How does an antibody grip a surface where acidic and basic side chains crowd together with a few hydrophobic ones? That is the problem posed by a patch of helices and loops on our target, a DUF2384 domain-containing protein from Verrucomicrobiales.

Target sequence: MNKVREGLSFDEFHAMQEIPGVTEEKMGALLGMSRATLHRRKNTGFLDRAESDRLVRYARVFRTVRDFHRNQETAARWLNSPEMAFNYENPLDYADTEIGAREVEALIWRIENGVPN

Starting antibody Fv: VH: EVQLQESGPSLVKPSQTLSLTCSVTGDRVSSRFWSWIRKFPGNKLEYMGYIEFKGDTYYHPSLKSRISITRDTSKNQYYLQLNSVTTEDTATYYCARDKMAYWGQGTSVTVSS VL: DIVLTQSPATLSVTPGDSVSLSCRASQSVSNSLHWYQQKSHESPRLLIKYAKYRESGIPSRFSGSGSGTDFTLSINSVETEDFGMYFCQQSSADPDTFGGGTKLEIK

The predicted pose of the binder on its target:
């Protein structure tokens, strides 16, 4: 069967995986994949629509965080560290909903603009 | 229109401390990351370190024992202090805001007797 | 420290030639590789960020490619204002490092 949908490629999955510095398994879990599903996506080379939509959300957050932080290592450390603004949840896990993702972006905006609140 | 401008002495004697100021307009030094970079004769660039939005610093390992980067948020300035300079510290010094699309004009510093 | 090796050290060309400048990293920097131009008596100018994205205001004759350890800056049809130094810089890990530069000069 030919892929006629706009599913994201597995290369795009790997590009996004590198920013938070997480395992392939962890990145897959963030997209709602089981280990079995991850294996199938590697073989087909493409994500499904729901996985692709989640990856687009993470890509938006990860680019915002990477562009703000000094370098990719510092961005990855921040994404994986407890953040007081998110009740000591790490920003990576906090961004698992659209609302959480927007709050991560808003925190970065406040820091960029020197807003203490 | 973010602008950065370096100021300080153009000549420093060996063993003294080099002190430079970066004056920032169009943004706040309490935001983002603020860097010092130098270019040696022969066009070699060296990333020296930064001060970030929380006030924490990072220093290149080769400079860690003699470099200090500080800031004054009320003046919107940040500073480079490099102790115990030698002629090998002769360079053009730049301040820059991360992600280094905004650089100061550079200030030439010669370390000589 | 991640070492960036640029080649060639000097590239002598005539305006109108197309050229490629190489930057090789000692370990993967993913796509966190950036290109700068520096002309005499000027501050460095960011050309390309994250391997392939032109900074605002940079002419389309400049393009970047590569990922991981091997990166290329291409200038299609060099113009007289393009002569100067070109540096790559990585932002994958602290400390940031720069390549040794490539001098683009008129033949």
């Amino acid at each position: 069967m030919n892929k006629v949908r706009e599913g994201l490629s597995f290369d795009e999955f790997h590009a996004m995986q590198e920013i938070p510095g997480v395992t392939e398994e962890k990145m897959g879990a963030l997209l709602g994949m089981s280990r079995a599903t991850l294996h199938r996506r590697k073989n087909t080379g493409f994500l499904d629509r729901a996985e692709s939509d989640r990856l687009v959300r993470y890509a938006r957050v990860f680019r915002t965080v990477r562009d703000f932080h000094r370098n990719q290592e510092t961005a990855a450390r921040w994404l994986n560290s407890p953040e007081m603004a998110f009740n000591y949840e790490n920003p990576l896990d906090y961004a698992d909903t659209e609302i959480g993702a927007r709050e991560v972006e808003a925190l970065i905006w406040r820091i960029e603009n020197g807003v203490p609140n | 229109e973010v602008q950065l401008q370096e100021s300080g002495p153009s000549l420093v004697k060996p063993s003294q401390t080099l002190s430079l100021t970066c004056s920032v307009t169009g943004d706040r030094v309490s935001s983002r990351f603020w860097s010092w970079i130098r270019k040696f004769p022969g066009n070699k660039l060296e990333y020296m370190g930064y001060i970030e939005f929380k006030g924490d610093t990072y220093y290149h390992p080769s400079l860690k024992s003699r470099i200090s980067i500080t800031r004054d948020t009320s003046k919107n300035q940040y500073y480079l202090q490099l102790n115990s300079v030698t002629t090998e510290d002769t360079a053009t010094y730049y301040c820059a805001r991360d992600k280094m699309a905004y650089w100061g004009q550079g200030t030439s510093v010669t370390v000589s007797s | 420290d991640i070492v960036l090796t640029q080649s060639p050290a000097t590239l002598s060309v005539t305006p109108g030639d197309s050229v490629s400048l190489s930057c090789r990293a000692s370990q993967s920097v993913s796509n966190s590789l950036h290109w700068y131009q520096q002309k005499s008596h000027e501050s460095p100018r960011l050309l390309i960020k994250y391997a392939k994205y032109r900074e605002s205001g940079i002419p389309s004759r400049f393009s970047g490619s590569g990922s991981g350890t091997d990166f290329t800056l291409s200038i299609n049809s060099v113009e007289t204002e393009d002569f100067g130094m070109y540096f790559c810089q990585q932002s994958s890990a602290d400390p940031d490092t720069f390549g040794g530069g490539t001098k683009l000069e008129i033949k």

All structures and binding effects here come from computation, not experiment. Residues are numbered sequentially along each chain, and each mutant is compared with the parent sequence, the best design so far.

## Light-chain D96I

The starting antibody has no reliable pose, so the partners of Asp96 in CDR-L3 are unknown. What happens when D96I trades its charge for a hydrocarbon? The substitution is predicted to be deleterious. The mutant cannot be placed confidently either, so contacts offer no explanation.

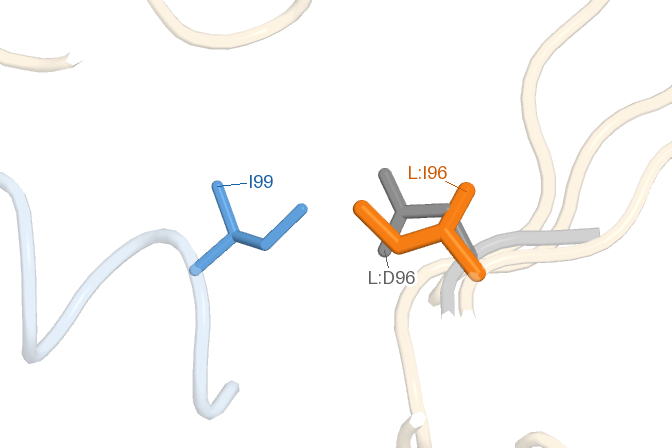
Light-chain D96I near target Ile99, with the old binder laid onto the new pose, the old side chain gray, the new one orange and target residues blue. In every panel, a dashed line is a polar contact in that particular model; the text follows the consensus of the predictions, so the two can differ.

## Light-chain N31D

Asn31 in CDR-L1 likewise has no known partner. What does its acidic counterpart do? N31D is predicted to be beneficial and enters the parent sequence. Asp31 forms a salt bridge with target Arg66, which probably helps settle the antibody into a defined pose.

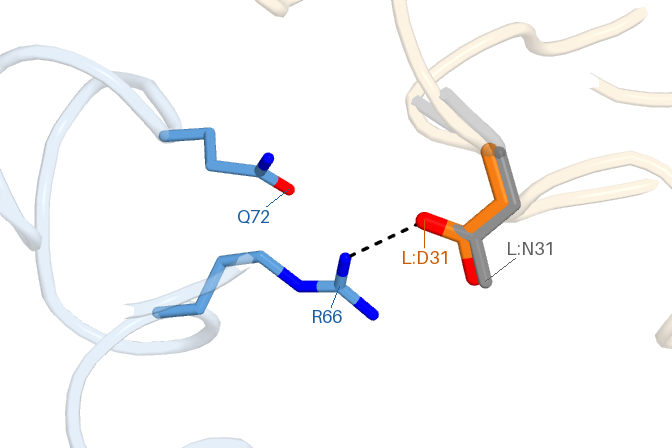
Light-chain N31D with target Arg66 and Gln72.

## Heavy-chain F53W + light-chain D94G

Phe53 in CDR-H2 rests against target Phe68 and Ile111, while Asp94 in CDR-L3 hydrogen-bonds to target Asn71. What if one grows and the other shrinks? The pair is predicted to be neutral and is not kept.

Trp53 retains both partners, and the Gly94 backbone bonds to target Glu73. Heavy-chain Arg28 and Arg32 gain hydrogen bonds to the target backbone, while light-chain Ser30 switches from target Gln72 to Glu18. Gains and losses may cancel.

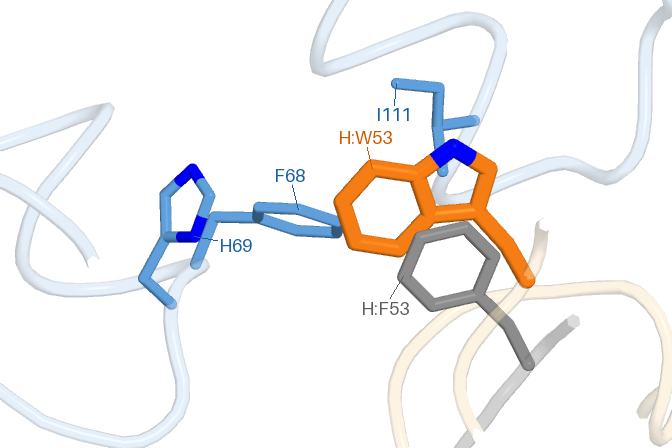
Heavy-chain F53W with target Phe68, His69 and Ile111.

## Light-chain S32G

Ser32 in CDR-L1 hydrogen-bonds to target Gln72. How much does so small a side chain matter? Removing it is predicted to be strongly deleterious, and the pose becomes uncertain. Glycine cannot supply the hydroxyl and may also loosen the loop.

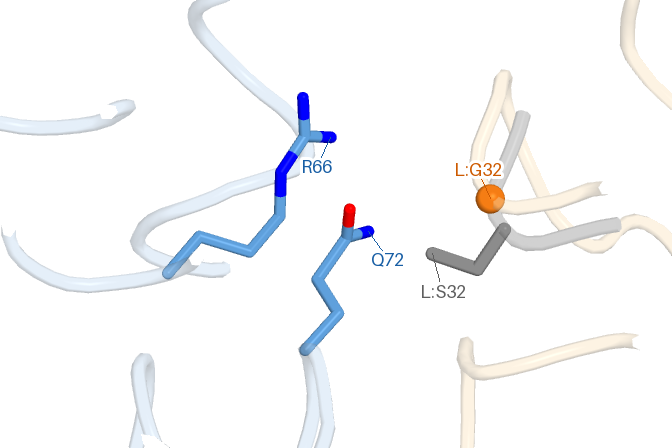
Light-chain S32G with target Arg66 and Gln72.

## Heavy-chain R32Y + light-chain D96G

Arg32 in CDR-H1 only grazes target Glu112, and light-chain Asp96 now forms a salt bridge with target Arg70. What follows when both charges go? The predicted effect is strongly deleterious, with no dependable pose. The lost bridge is a plausible cause, in keeping with D96I, but the two substitutions cannot be separated.

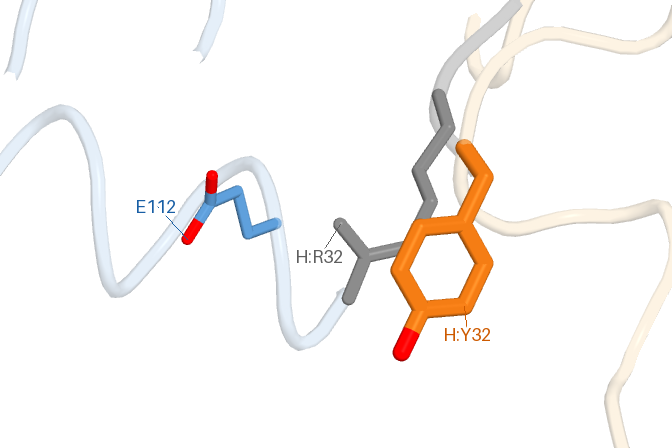
Heavy-chain R32Y near target Glu112, with the mutant laid onto the earlier design's pose.

## Heavy-chain K99N + light-chain D31N

Lys99 in CDR-H3 lies against target Asp67 and hydrogen-bonds to the backbone of target Arg66, His69 and Arg70. Light-chain Asp31 pairs with that same Arg66. Can two amides do these jobs? This mutant is predicted to be strongly deleterious and cannot be reliably positioned. It undoes the earlier gain at light-chain position 31, so the lysine's share of the loss is unclear.

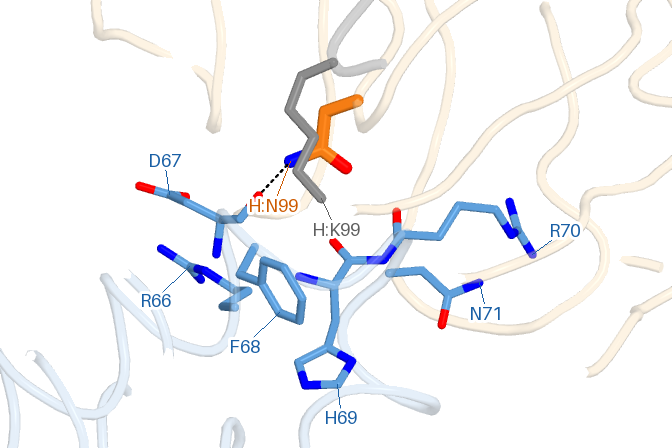
Heavy-chain K99N with the target stretch from Arg66 to Asn71.

## Light-chain S30R

Ser30 in CDR-L1 touches target Glu18 and hydrogen-bonds to target Gln72. Does a positive charge suit this spot? S30R is predicted to be deleterious. No trustworthy pose emerges; perhaps arginine is too bulky, or is repelled by target Arg66.

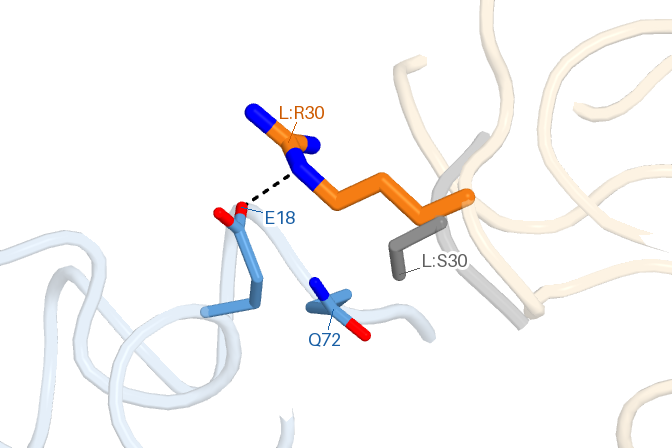
Light-chain S30R with target Glu18 and Gln72.

## Heavy-chain F33L

Phe33 in CDR-H1 sits against target His69 and Arg70. Will another hydrophobic residue serve? Leucine is predicted to be strongly deleterious, leaving the pose unresolved. A flat aromatic face suits histidine and arginine, and a branched chain probably cannot replace it.

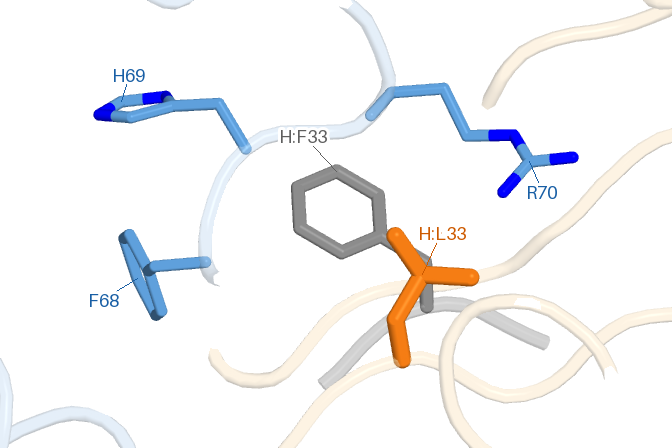
Heavy-chain F33L with target Phe68, His69 and Arg70.

## Light-chain S32N

Return to Ser32 and its hydrogen bond with target Gln72. What does a longer polar side chain do? S32N is predicted to be strongly beneficial and joins the parent sequence.

Asn32 bonds to both target Arg66 and Gln72 and nestles against the latter. Light-chain Ser30 shifts its hydrogen bond from target Gln72 to Glu18, and light-chain Asp96 gains one to target Asn71. The amide, both donor and acceptor, seems to tie this polar network together.

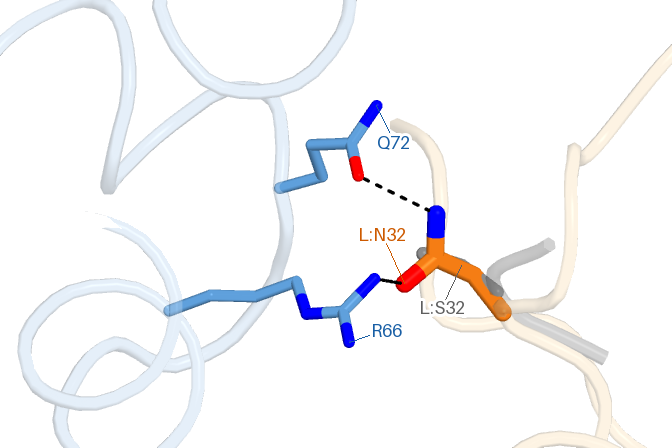
Light-chain S32N with target Arg66 and Gln72.

## Heavy-chain S31N + F53Y

Ser31 in CDR-H1 scarcely reaches target Ile111 and Glu112, while Phe53 leans on target Phe68 and Ile111. What comes of an amide at one and a phenol at the other? Together they are predicted to be beneficial, and both carry forward.

Asn31 lies against target Glu112 and bonds to its backbone, Tyr53 keeps the ring contacts, and heavy-chain Lys99 gains packing against target Arg70. The new hydrogen bond may contribute, but neither substitution is tested alone.

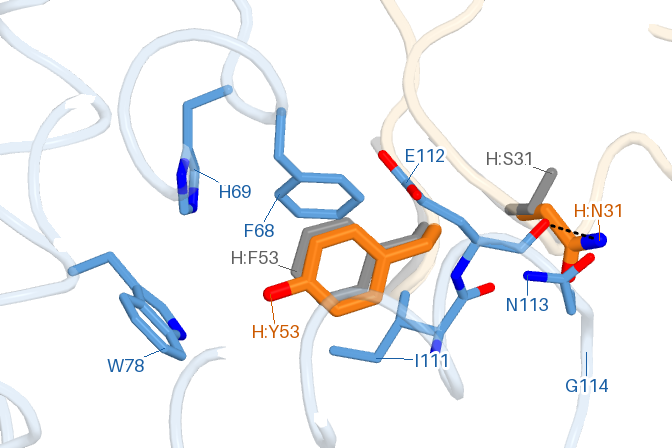
Heavy-chain S31N + F53Y with target residues including Phe68, Ile111 and Glu112.

## Light-chain Y50I

Tyr50 in CDR-L2 lies against target Arg66. Can isoleucine stand in? The exchange is predicted to be strongly deleterious. Ile50 still meets the arginine, so contact alone does not explain the drop; a cation's attraction to an aromatic ring may be what is missing.

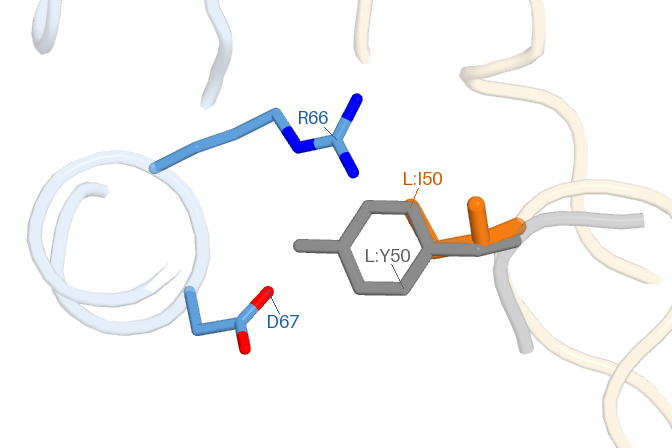
Light-chain Y50I with target Arg66 and Asp67.

## Light-chain N32D

Asn32 links target Arg66 and Gln72. How does a second acid beside that arginine fare? N32D is predicted to be strongly deleterious, and no credible pose remains. Aspartate lacks the amide's hydrogen-bond donor and may also repel light-chain Asp31.

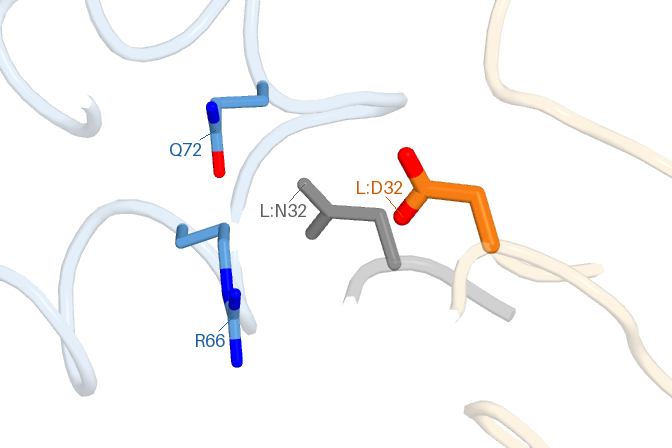
Light-chain N32D with target Arg66 and Gln72.

## Heavy-chain Y53L

Tyr53 covers target Phe68 and Ile111, both hydrophobic. Does leucine suit them? This mutant is predicted to be strongly deleterious, although Leu53 touches the same pair. Since phenylalanine, tyrosine and tryptophan all appear tolerated, a broad aromatic surface probably matters.

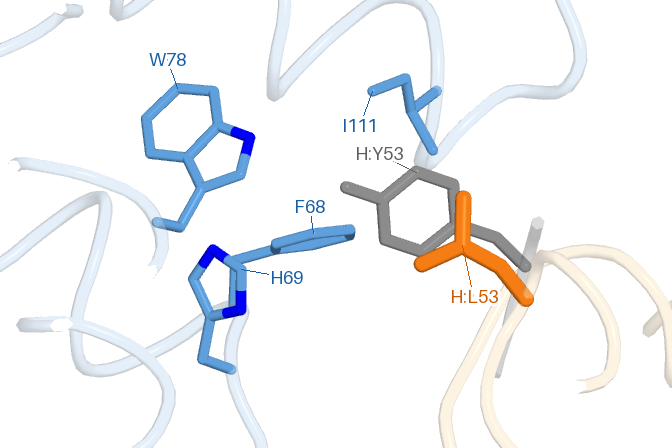
Heavy-chain Y53L with target Phe68, His69, Trp78 and Ile111.

## Heavy-chain K99R

Lys99 now bonds to the backbone of target Arg66 and His69 and rests against target Asp67 and Arg70. What if the charge stays but the shape changes? K99R is predicted to be neutral, and the parent sequence keeps lysine. Arg99 merely brushes target Asp67 and Arg70, suggesting that those backbone bonds are dispensable, at least while the charge remains.

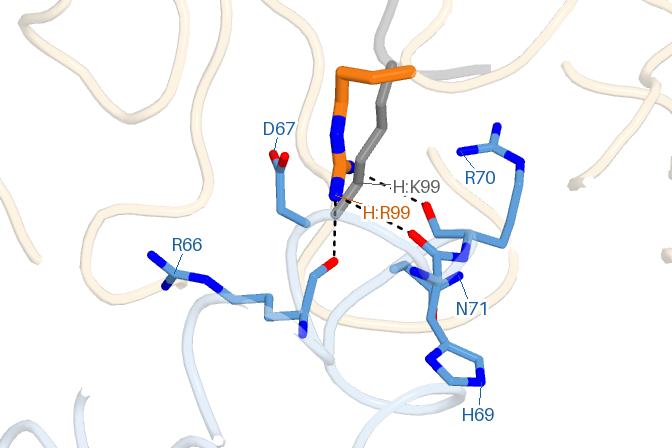
Heavy-chain K99R with target Arg66, Asp67, His69, Arg70 and Asn71.

## Light-chain Y50D

Tyr50 offers target Arg66 a ring. What about offering a negative charge? The prediction is that Y50D is deleterious. Asp50 makes a salt bridge with the arginine but sits close to target Asp67, and that repulsion, together with the lost ring, likely outweighs the gain.

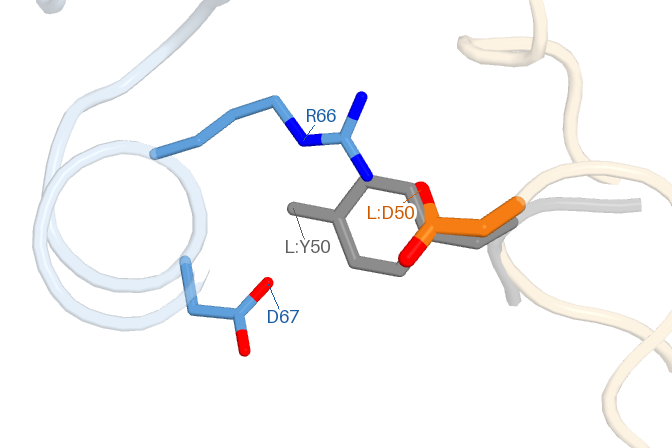
Light-chain Y50D with target Arg66 and Asp67.

## Light-chain Y50W

And if a larger ring replaces Tyr50 against target Arg66? Tryptophan is also predicted to be deleterious. It keeps the contact, but heavy-chain Lys99 loses its packing against target Arg70, hinting that the extra bulk disturbs the neighboring fit.

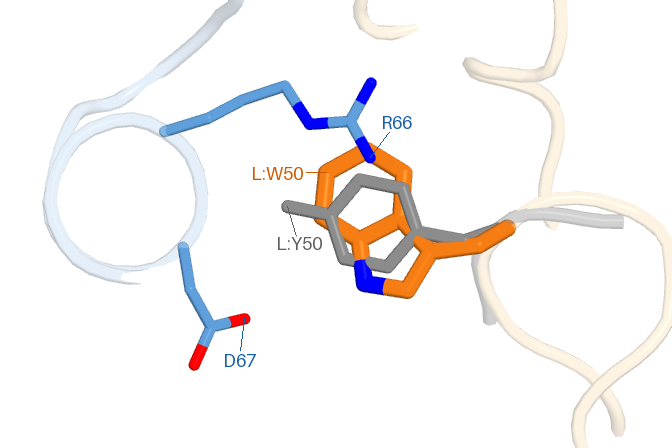
Light-chain Y50W with target Arg66 and Asp67.

## Heavy-chain D27F

Asp27 in CDR-H1 makes glancing contact with target Glu112, another acid. What does an uncharged ring do here? D27F is predicted to be deleterious. Phe27 stays just as peripheral, while heavy-chain Asn31 loses its hydrogen bond and packing with that glutamate, possibly because the loop shifts.

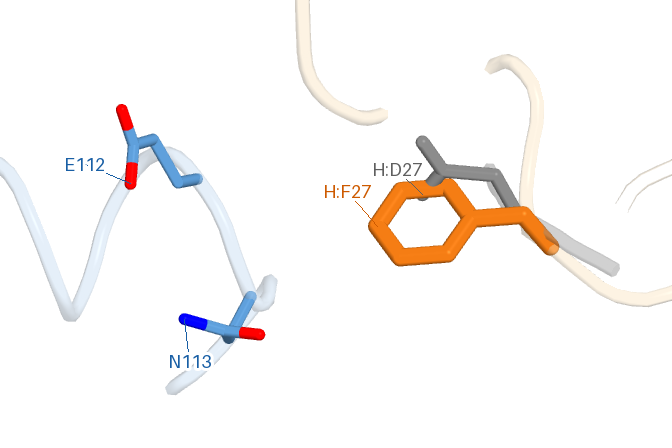
Heavy-chain D27F with target Glu112 and Asn113.

## What does this target want?

The best design carries heavy-chain S31N + F53Y and light-chain N31D + S32N. It is predicted to bind far better than the start, with a confidently modelled interface.

Final sequence: VH: EVQLQESGPSLVKPSQTLSLTCSVTGDRVSNRFWSWIRKFPGNKLEYMGYIEYKGDTYYHPSLKSRISITRDTSKNQYYLQLNSVTTEDTATYYCARDKMAYWGQGTSVTVSS VL: DIVLTQSPATLSVTPGDSVSLSCRASQSVSDNLHWYQQKSHESPRLLIKYAKYRESGIPSRFSGSGSGTDFTLSINSVETEDFGMYFCQQSSADPDTFGGGTKLEIK

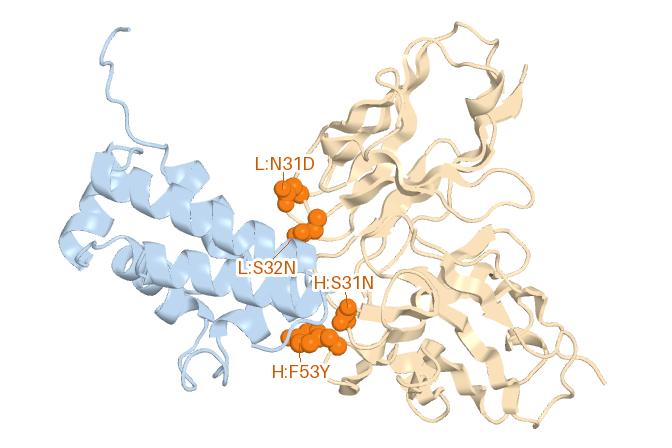
The whole final complex, with the target pale blue, the binder pale orange and side chains that differ from the start as orange spheres.

Around target Arg66 and Gln72, the predictions favor three distinct light-chain side chains: an acid at 31, an amide at 32 and tyrosine at 50. They also favor keeping light-chain Ser30 beside target Glu18, and light-chain Asp96 beside target Arg70 and Asn71.

On the heavy chain, they favor aromatic rings at 33, against target His69 and Arg70, and at 53, over target Phe68 and Ile111. Heavy-chain Asn31, favored in company with Tyr53, reaches the backbone of target Glu112, and either lysine or arginine serves at heavy-chain 99.

The predictions argue against replacing these interface rings with branched hydrocarbons, enlarging light-chain Tyr50, or putting glycine at light-chain 32 or phenylalanine at heavy-chain 27. They also discourage adding a charge simply because its opposite is near: that is favored at light-chain 31, but disfavored at 30, 32 and 50.